A phenylalanine projecting from a loop marked one edge of an otherwise largely helical site on the target, a cytosolic protein from Bacillaceae. The binder was a nanobody, numbered here sequentially along its chain. All structures and outcomes were computed, so every effect on binding should be read as a prediction.

Target sequence: MVQSAADFVAHWVPERFVSLTSSFYSESKTIQELWKVVRQCNKTTNFSTGDKAFTKDQELTIGLKAIKEFVMKIKSGATMNKGKFAYFNGIVNNLMDKFYFDSEFMGA

Starting nanobody: QVQLQESGGGLVQAGGSLRLSCAASGSVSIFVDSGWYRQAPGKQRELLASISSGGRTNYADSVKDRFTISRDNAKNTVYLQINSLKPEDTAVYYCNSWLFSSGSPLREYWGQGTQVTVSS

Computed backbone of the complex, before any changes:
Amino acid sequence: MVQSAADFVAHWVPERFVSLTSSFYSESKTIQELWKVVRQCNKTTNFSTGDKAFTKDQELTIGLKAIKEFVMKIKSGATMNKGKFAYFNGIVNNLMDKFYFDSEFMGA
Amino acid sequence: QVQLQESGGGLVQAGGSLRLSCAASGSVSIFVDSGWYRQAPGKQRELLASISSGGRTNYADSVKDRFTISRDNAKNTVYLQINSLKPEDTAVYYCNSWLFSSGSPLREYWGQGTQVTVSS
């Protein structure tokens, strides 16, 4: 095996996300694209300050949960008619919608 | 090749309304994030509204009770309904989308802009 995909992933992808995702994907570009989906789904909610719906730690937690769910769906034979990134995008959005209104997750 | 094109701008009296459209041409697989921005002469571009692929919307405080963002996925078109317009809303309005097209990585696209002019 080439040095792990983690060795070629850009530094802006969190190490824990790379570590988990590289167990399932060998291409650094794929790992980077998956993280870009997580980042783009984390919407700015305060346009004056630029603050996003989720902190960096919350964003990472959701990203890790999304990858686990994504792999589970693949192993269960889910059909990905629009491709894997579109499917992953759906998982991330569903989790973010769920957790945005979860006061325990948001640190109440 | 994906292109975004805004339409629906124009001259309107204060208190009036416009519906802006942003149509994506080409093979769009999925919209991840879309937004509307505006830029008045001599000002920085400001984000007004955004919509996720799941339909979750966010608004700048200055416009949240007057502007509504929506999307029609069947038409690959994002809309901005702008009501109760004021002269200070005069600007070029831009749409922006992060999307996947067939065979391409996630990329950011911008429209060319549509002018909105609000007369007093």

Initially, the binder's framework and CDR2 covered that phenylalanine, target F47. CDR2 also reached target N89, N93 and D97, CDR1 met K43, K82 and A86, and CDR3 lay against E33, K36, V37, Q40 and F85. Each mutant changed one binder residue in the reference, the best design up to that point.

## S29N in CDR1

S29N was expected to enhance affinity and became the reference. Asparagine hydrogen-bonded to the backbone of target K82, as serine had, while binder I51 lost its backbone hydrogen bond to target K43. These contacts did not explain the gain.

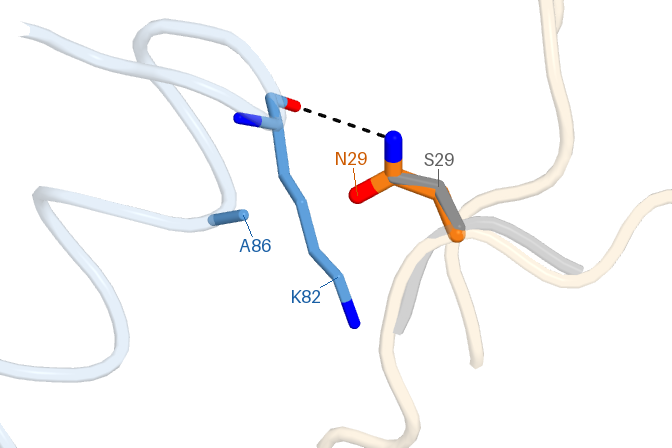
S29N near target K82 and A86, with the old side chain gray, the new one orange and target residues blue. Throughout, dashed lines are the polar contacts of just the one model drawn; a bond that most other predictions lack is treated as absent in the text.

## L99A in CDR3

L99A scored far below the reference. Neither residue touched the target consistently, but the backbone of binder L106 lost its hydrogen bond to target K36. Leucine may have supported the loop's shape from within.

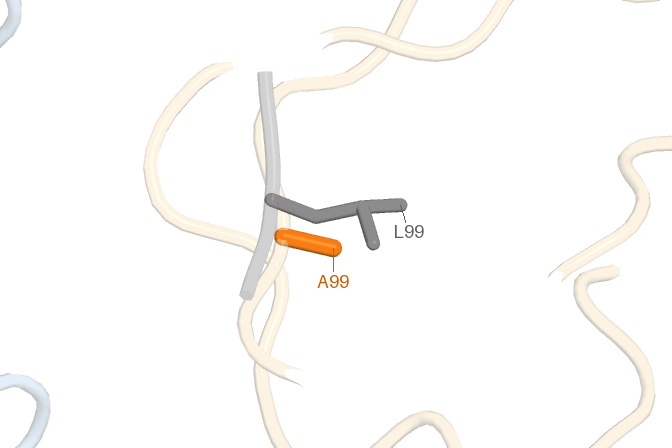
L99A, with no target residue close enough to draw.

## S52G in CDR2

With S52G, predicted binding was essentially unchanged, and serine was retained. Glycine gave up the packing against target K43, which suggested that this contact contributed little.

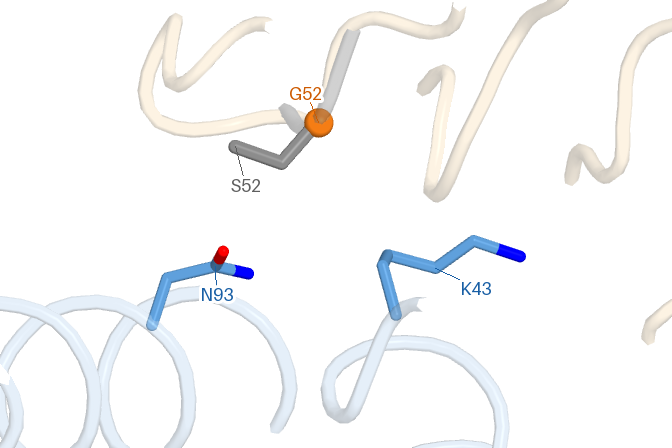
S52G near target K43 and N93.

## I51F in CDR2

Predicted binding was much weaker for I51F. Isoleucine had only grazed target K43, and the mutant could not be docked reliably. The larger ring may have disturbed the binder's own packing beneath CDR2.

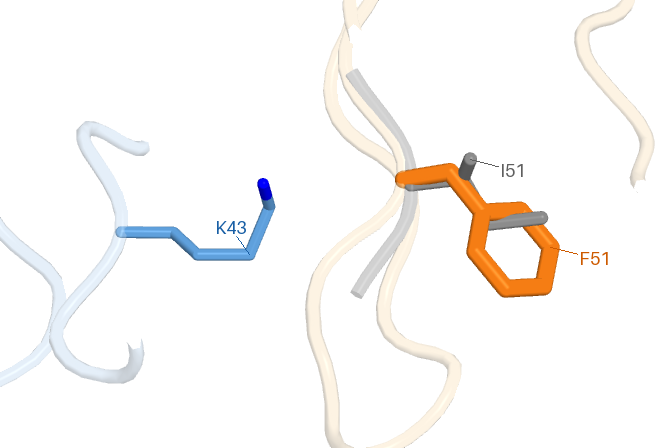
I51F overlaid on the reference pose, near target K43.

## L106V in CDR3

L106V was expected to reduce affinity sharply. Leucine had rested against target K36 while its backbone hydrogen-bonded to E33 and K36. The valine mutant had no dependable pose, perhaps because a shorter, β-branched side chain seated that backbone poorly.

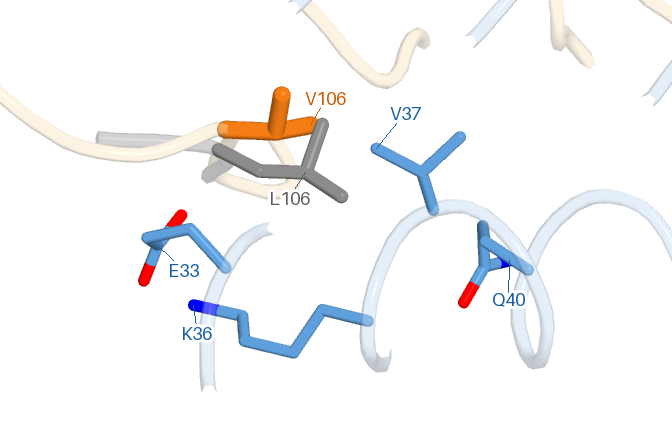
L106V overlaid on the reference pose, near target E33, K36, V37 and Q40.

## L106H in CDR3

L106H fell far below the reference in score, and its placement was also uncertain. Histidine offered bulk, but as a flat, polar ring. Together, the two substitutions suggested that the surface by target K36 suited leucine's particular shape and nonpolar character.

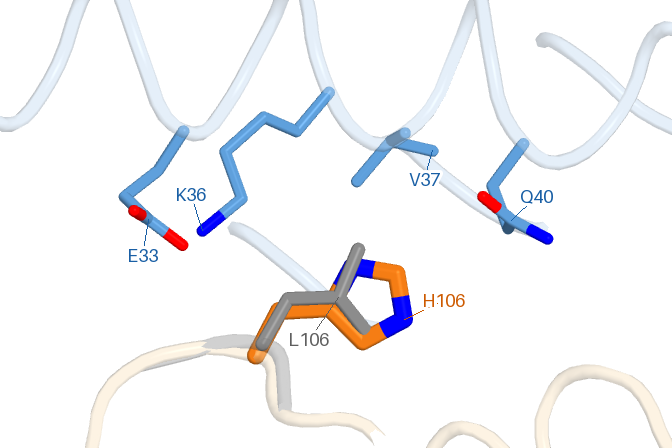
L106H overlaid on the reference pose, near target E33, K36, V37 and Q40.

## Y59G in CDR2

Y59G gave far weaker predicted binding. Both residues merely brushed target F47, and binder N29 even gained a backbone hydrogen bond to target K82. The cost may instead have come from removing a ring that steadied the nanobody.

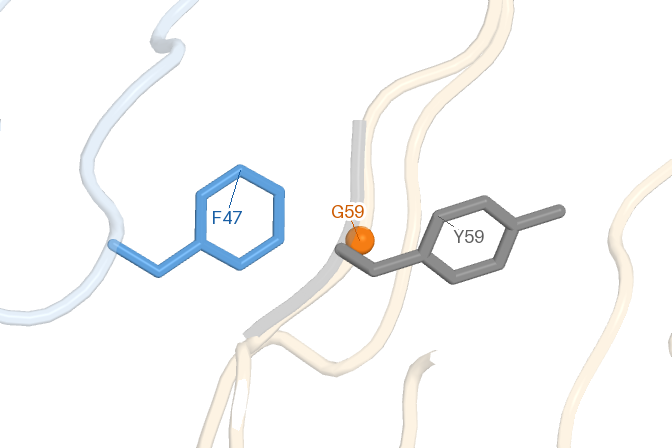
Y59G near target F47.

## P105E in CDR3

P105E scored above the reference and replaced it. Proline had scarcely reached target E33, whereas glutamate packed against target K29 and E33 and formed a salt bridge with K29. Binder S104 also gained contact with target F85. The new charge pair plausibly outweighed repulsion from nearby E33.

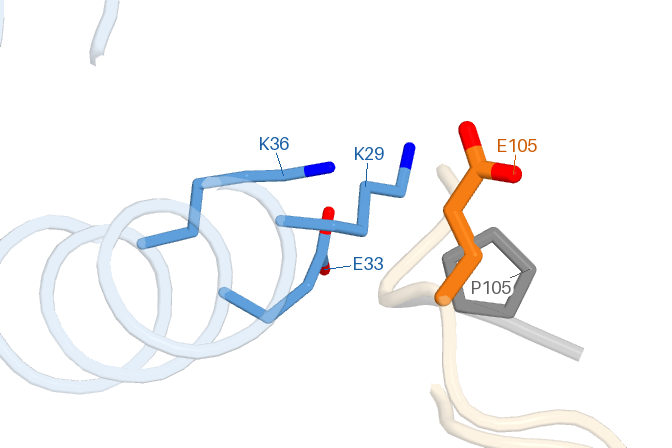
P105E near target K29, E33 and K36.

## N58V in CDR2

N58V scored about level with the reference and was not adopted. Valine lay against target T45 and F47 just as asparagine had, so packing there apparently did not require an amide. A new hydrogen bond from binder S50 to target K43 brought no net benefit.

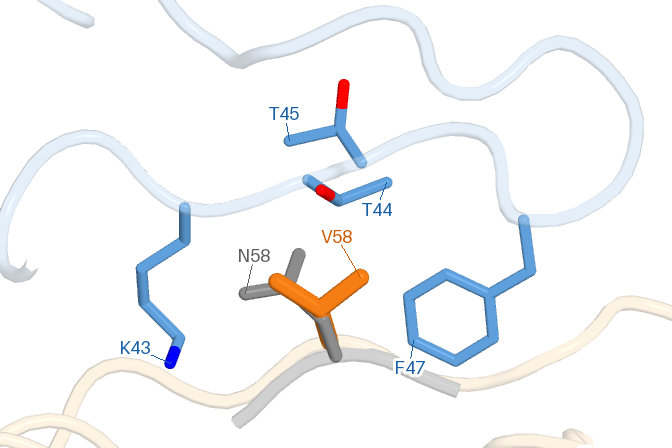
N58V near target K43, T44, T45 and F47.

## G54Y in CDR2

G54Y was expected to reduce affinity. Tyrosine packed against target N93, which glycine had hardly touched. The added contact may not have repaid the loss of glycine's backbone freedom in this turn.

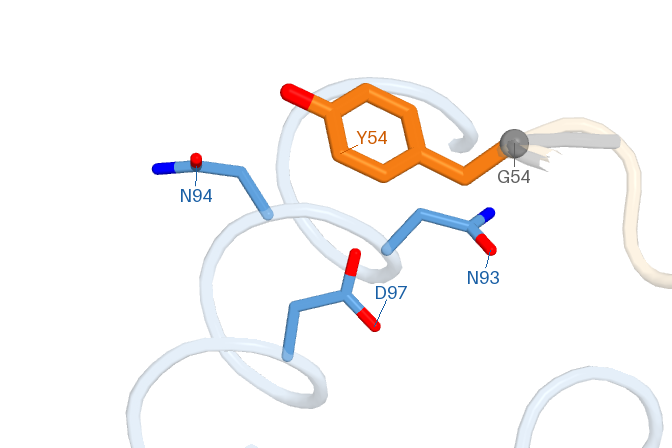
G54Y near target N93, N94 and D97.

## N29W in CDR1

For N29W, predicted binding was far weaker, and no reliable pose emerged. Serine and asparagine had each hydrogen-bonded to the backbone of target K82. Tryptophan was probably too large to take their place.

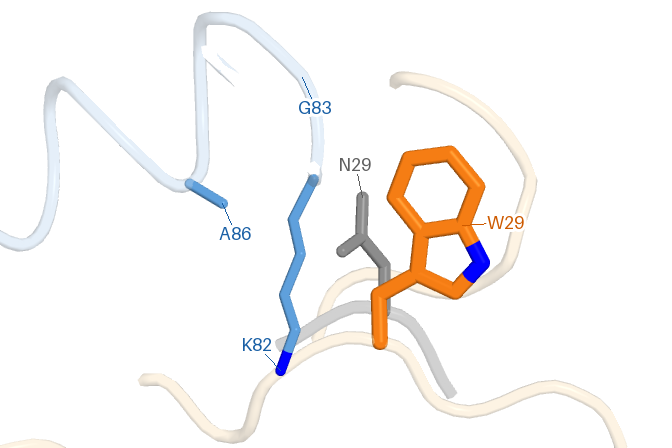
N29W near target K82, G83 and A86.

## R56Q in CDR2

A large drop in predicted affinity followed R56Q, leaving the binding mode unresolved. Arginine had formed a salt bridge with target D97 and leaned on F101. Shorter and uncharged, glutamine could not supply that ion pair, a likely source of the loss.

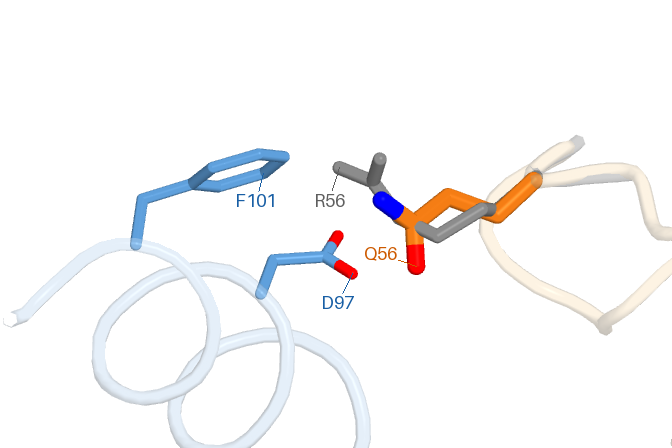
R56Q overlaid on the reference pose, near target D97 and F101.

## Y59V in CDR2

Y59V scored below the reference, although its penalty was smaller than glycine's had been. Contact with target F47 remained marginal. Valine may have provided part of the internal support inferred for tyrosine.

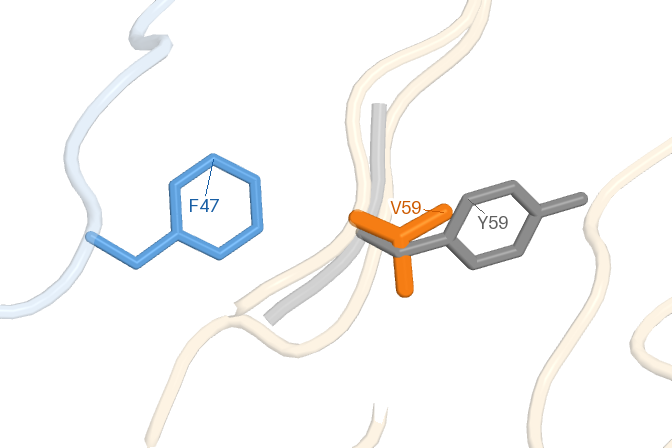
Y59V near target F47.

## V32G in CDR1

V32G was expected to weaken binding greatly and yielded no trustworthy pose. Valine had packed against target Q40. Glycine removed that nonpolar bulk and may also have loosened the loop.

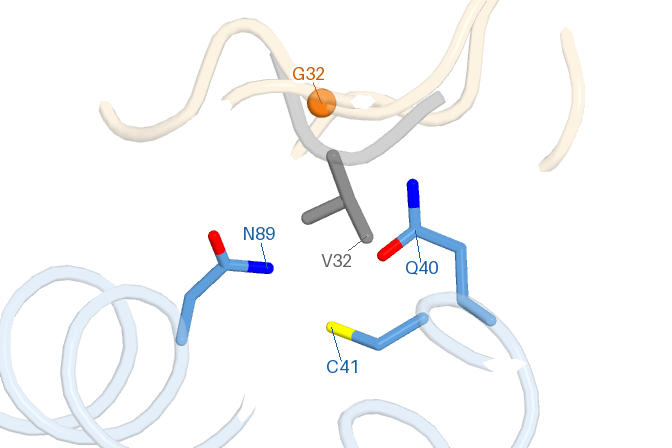
V32G near target Q40, C41 and N89.

## S53R in CDR2

S53R scored far lower than the reference. Serine had hydrogen-bonded to target N89 and N93. Arginine kept the N89 bond, packed on both asparagines and bonded to the backbone of A86. Binder N29 and I30 gained packing on target K82, as did binder F100 on A86, but CDR3 lost contacts with target E33, V37 and F85. The long side chain seemed to have shifted the binder at CDR3's expense.

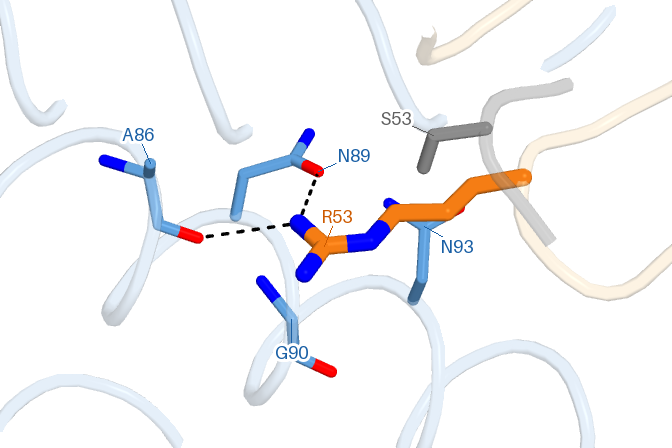
S53R near target A86, N89, G90 and N93.

## G103D in CDR3

Predicted binding was stronger with G103D, which became the reference. Glycine had made no lasting contact. Aspartate packed against target G83 and K84, hydrogen-bonded to the backbone of K84 and F85, and formed a salt bridge with K84. A carboxylate suits the free amides at the start of a helix, and these gains apparently outweighed the packing lost by binder S104 on target F85 and binder L106 on V37.

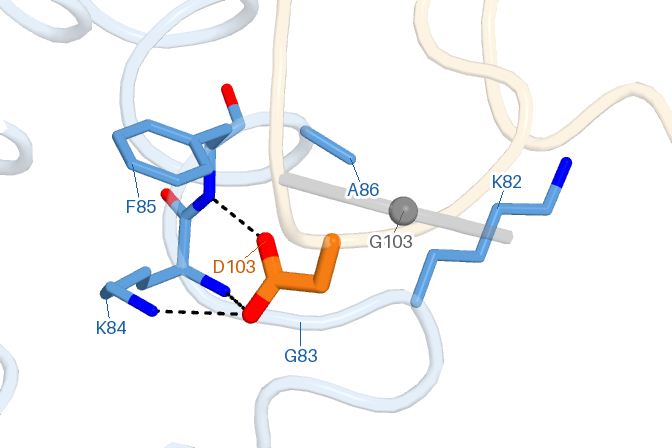
G103D near target G83, K84 and F85, with the previous binder overlaid on the new pose.

## V32T in CDR1

V32T was expected to lower affinity substantially, and its pose was uncertain. In this reference, valine only lightly touched target Q40, C41 and N89. Since threonine is similar in size but polar, this result and V32G both pointed to a need for nonpolar bulk, possibly within the binder itself.

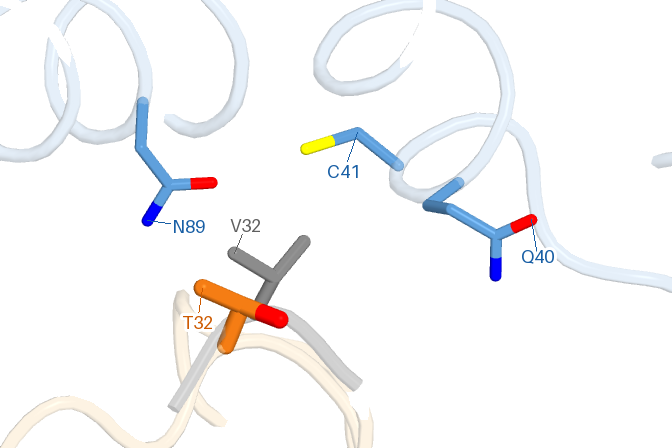
V32T overlaid on the reference pose, near target Q40, C41 and N89.

## W98T in CDR3

W98T left predicted affinity about the same and was not kept. Threonine still packed against target Q40, suggesting that the large ring was dispensable. Binder D33 gained packing on Q40 and binder N29 a backbone hydrogen bond to target K82, while binder E105 lost packing on target E33 and binder L106 its bond to K36.

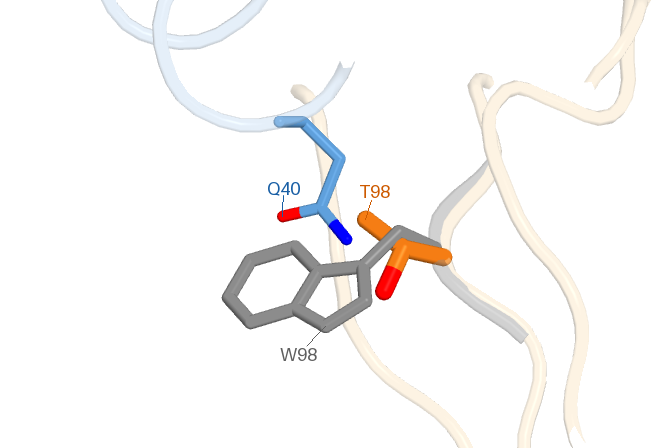
W98T near target Q40.

## What the target favored

The best design combined S29N, P105E and G103D. It scored far above the starting nanobody, and its interface was modeled with confidence.

Final nanobody: QVQLQESGGGLVQAGGSLRLSCAASGSVNIFVDSGWYRQAPGKQRELLASISSGGRTNYADSVKDRFTISRDNAKNTVYLQINSLKPEDTAVYYCNSWLFSSDSELREYWGQGTQVTVSS

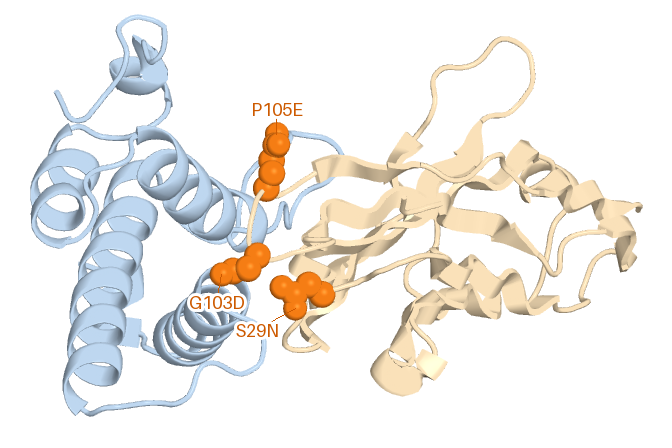
The final complex, with the target pale blue, the binder pale orange and side chains that differ from the start as orange spheres.

The predictions favored complementary charges: acidic residues at binder positions 103 and 105, facing target K84 and K29, and arginine at 56, facing D97. They also favored small polar residues at 29 and 53, bonding to the target's K82 backbone and to N89 and N93 respectively, and leucine at 106 against K36. Binder D33 paired with target K43, I30 packed on A86, F100 on V37 and F85, and L47 and A60 on F47, although these positions were never varied.

Binder positions 52, 58 and 98 tolerated the substitutions tried, without gain. The models argued against bulky replacements at 29, 51, 53 and 54, and against removing the charge at 56. They also favored keeping binder V32, Y59 and L99, which touched the target little but may have held its contacting loops in shape.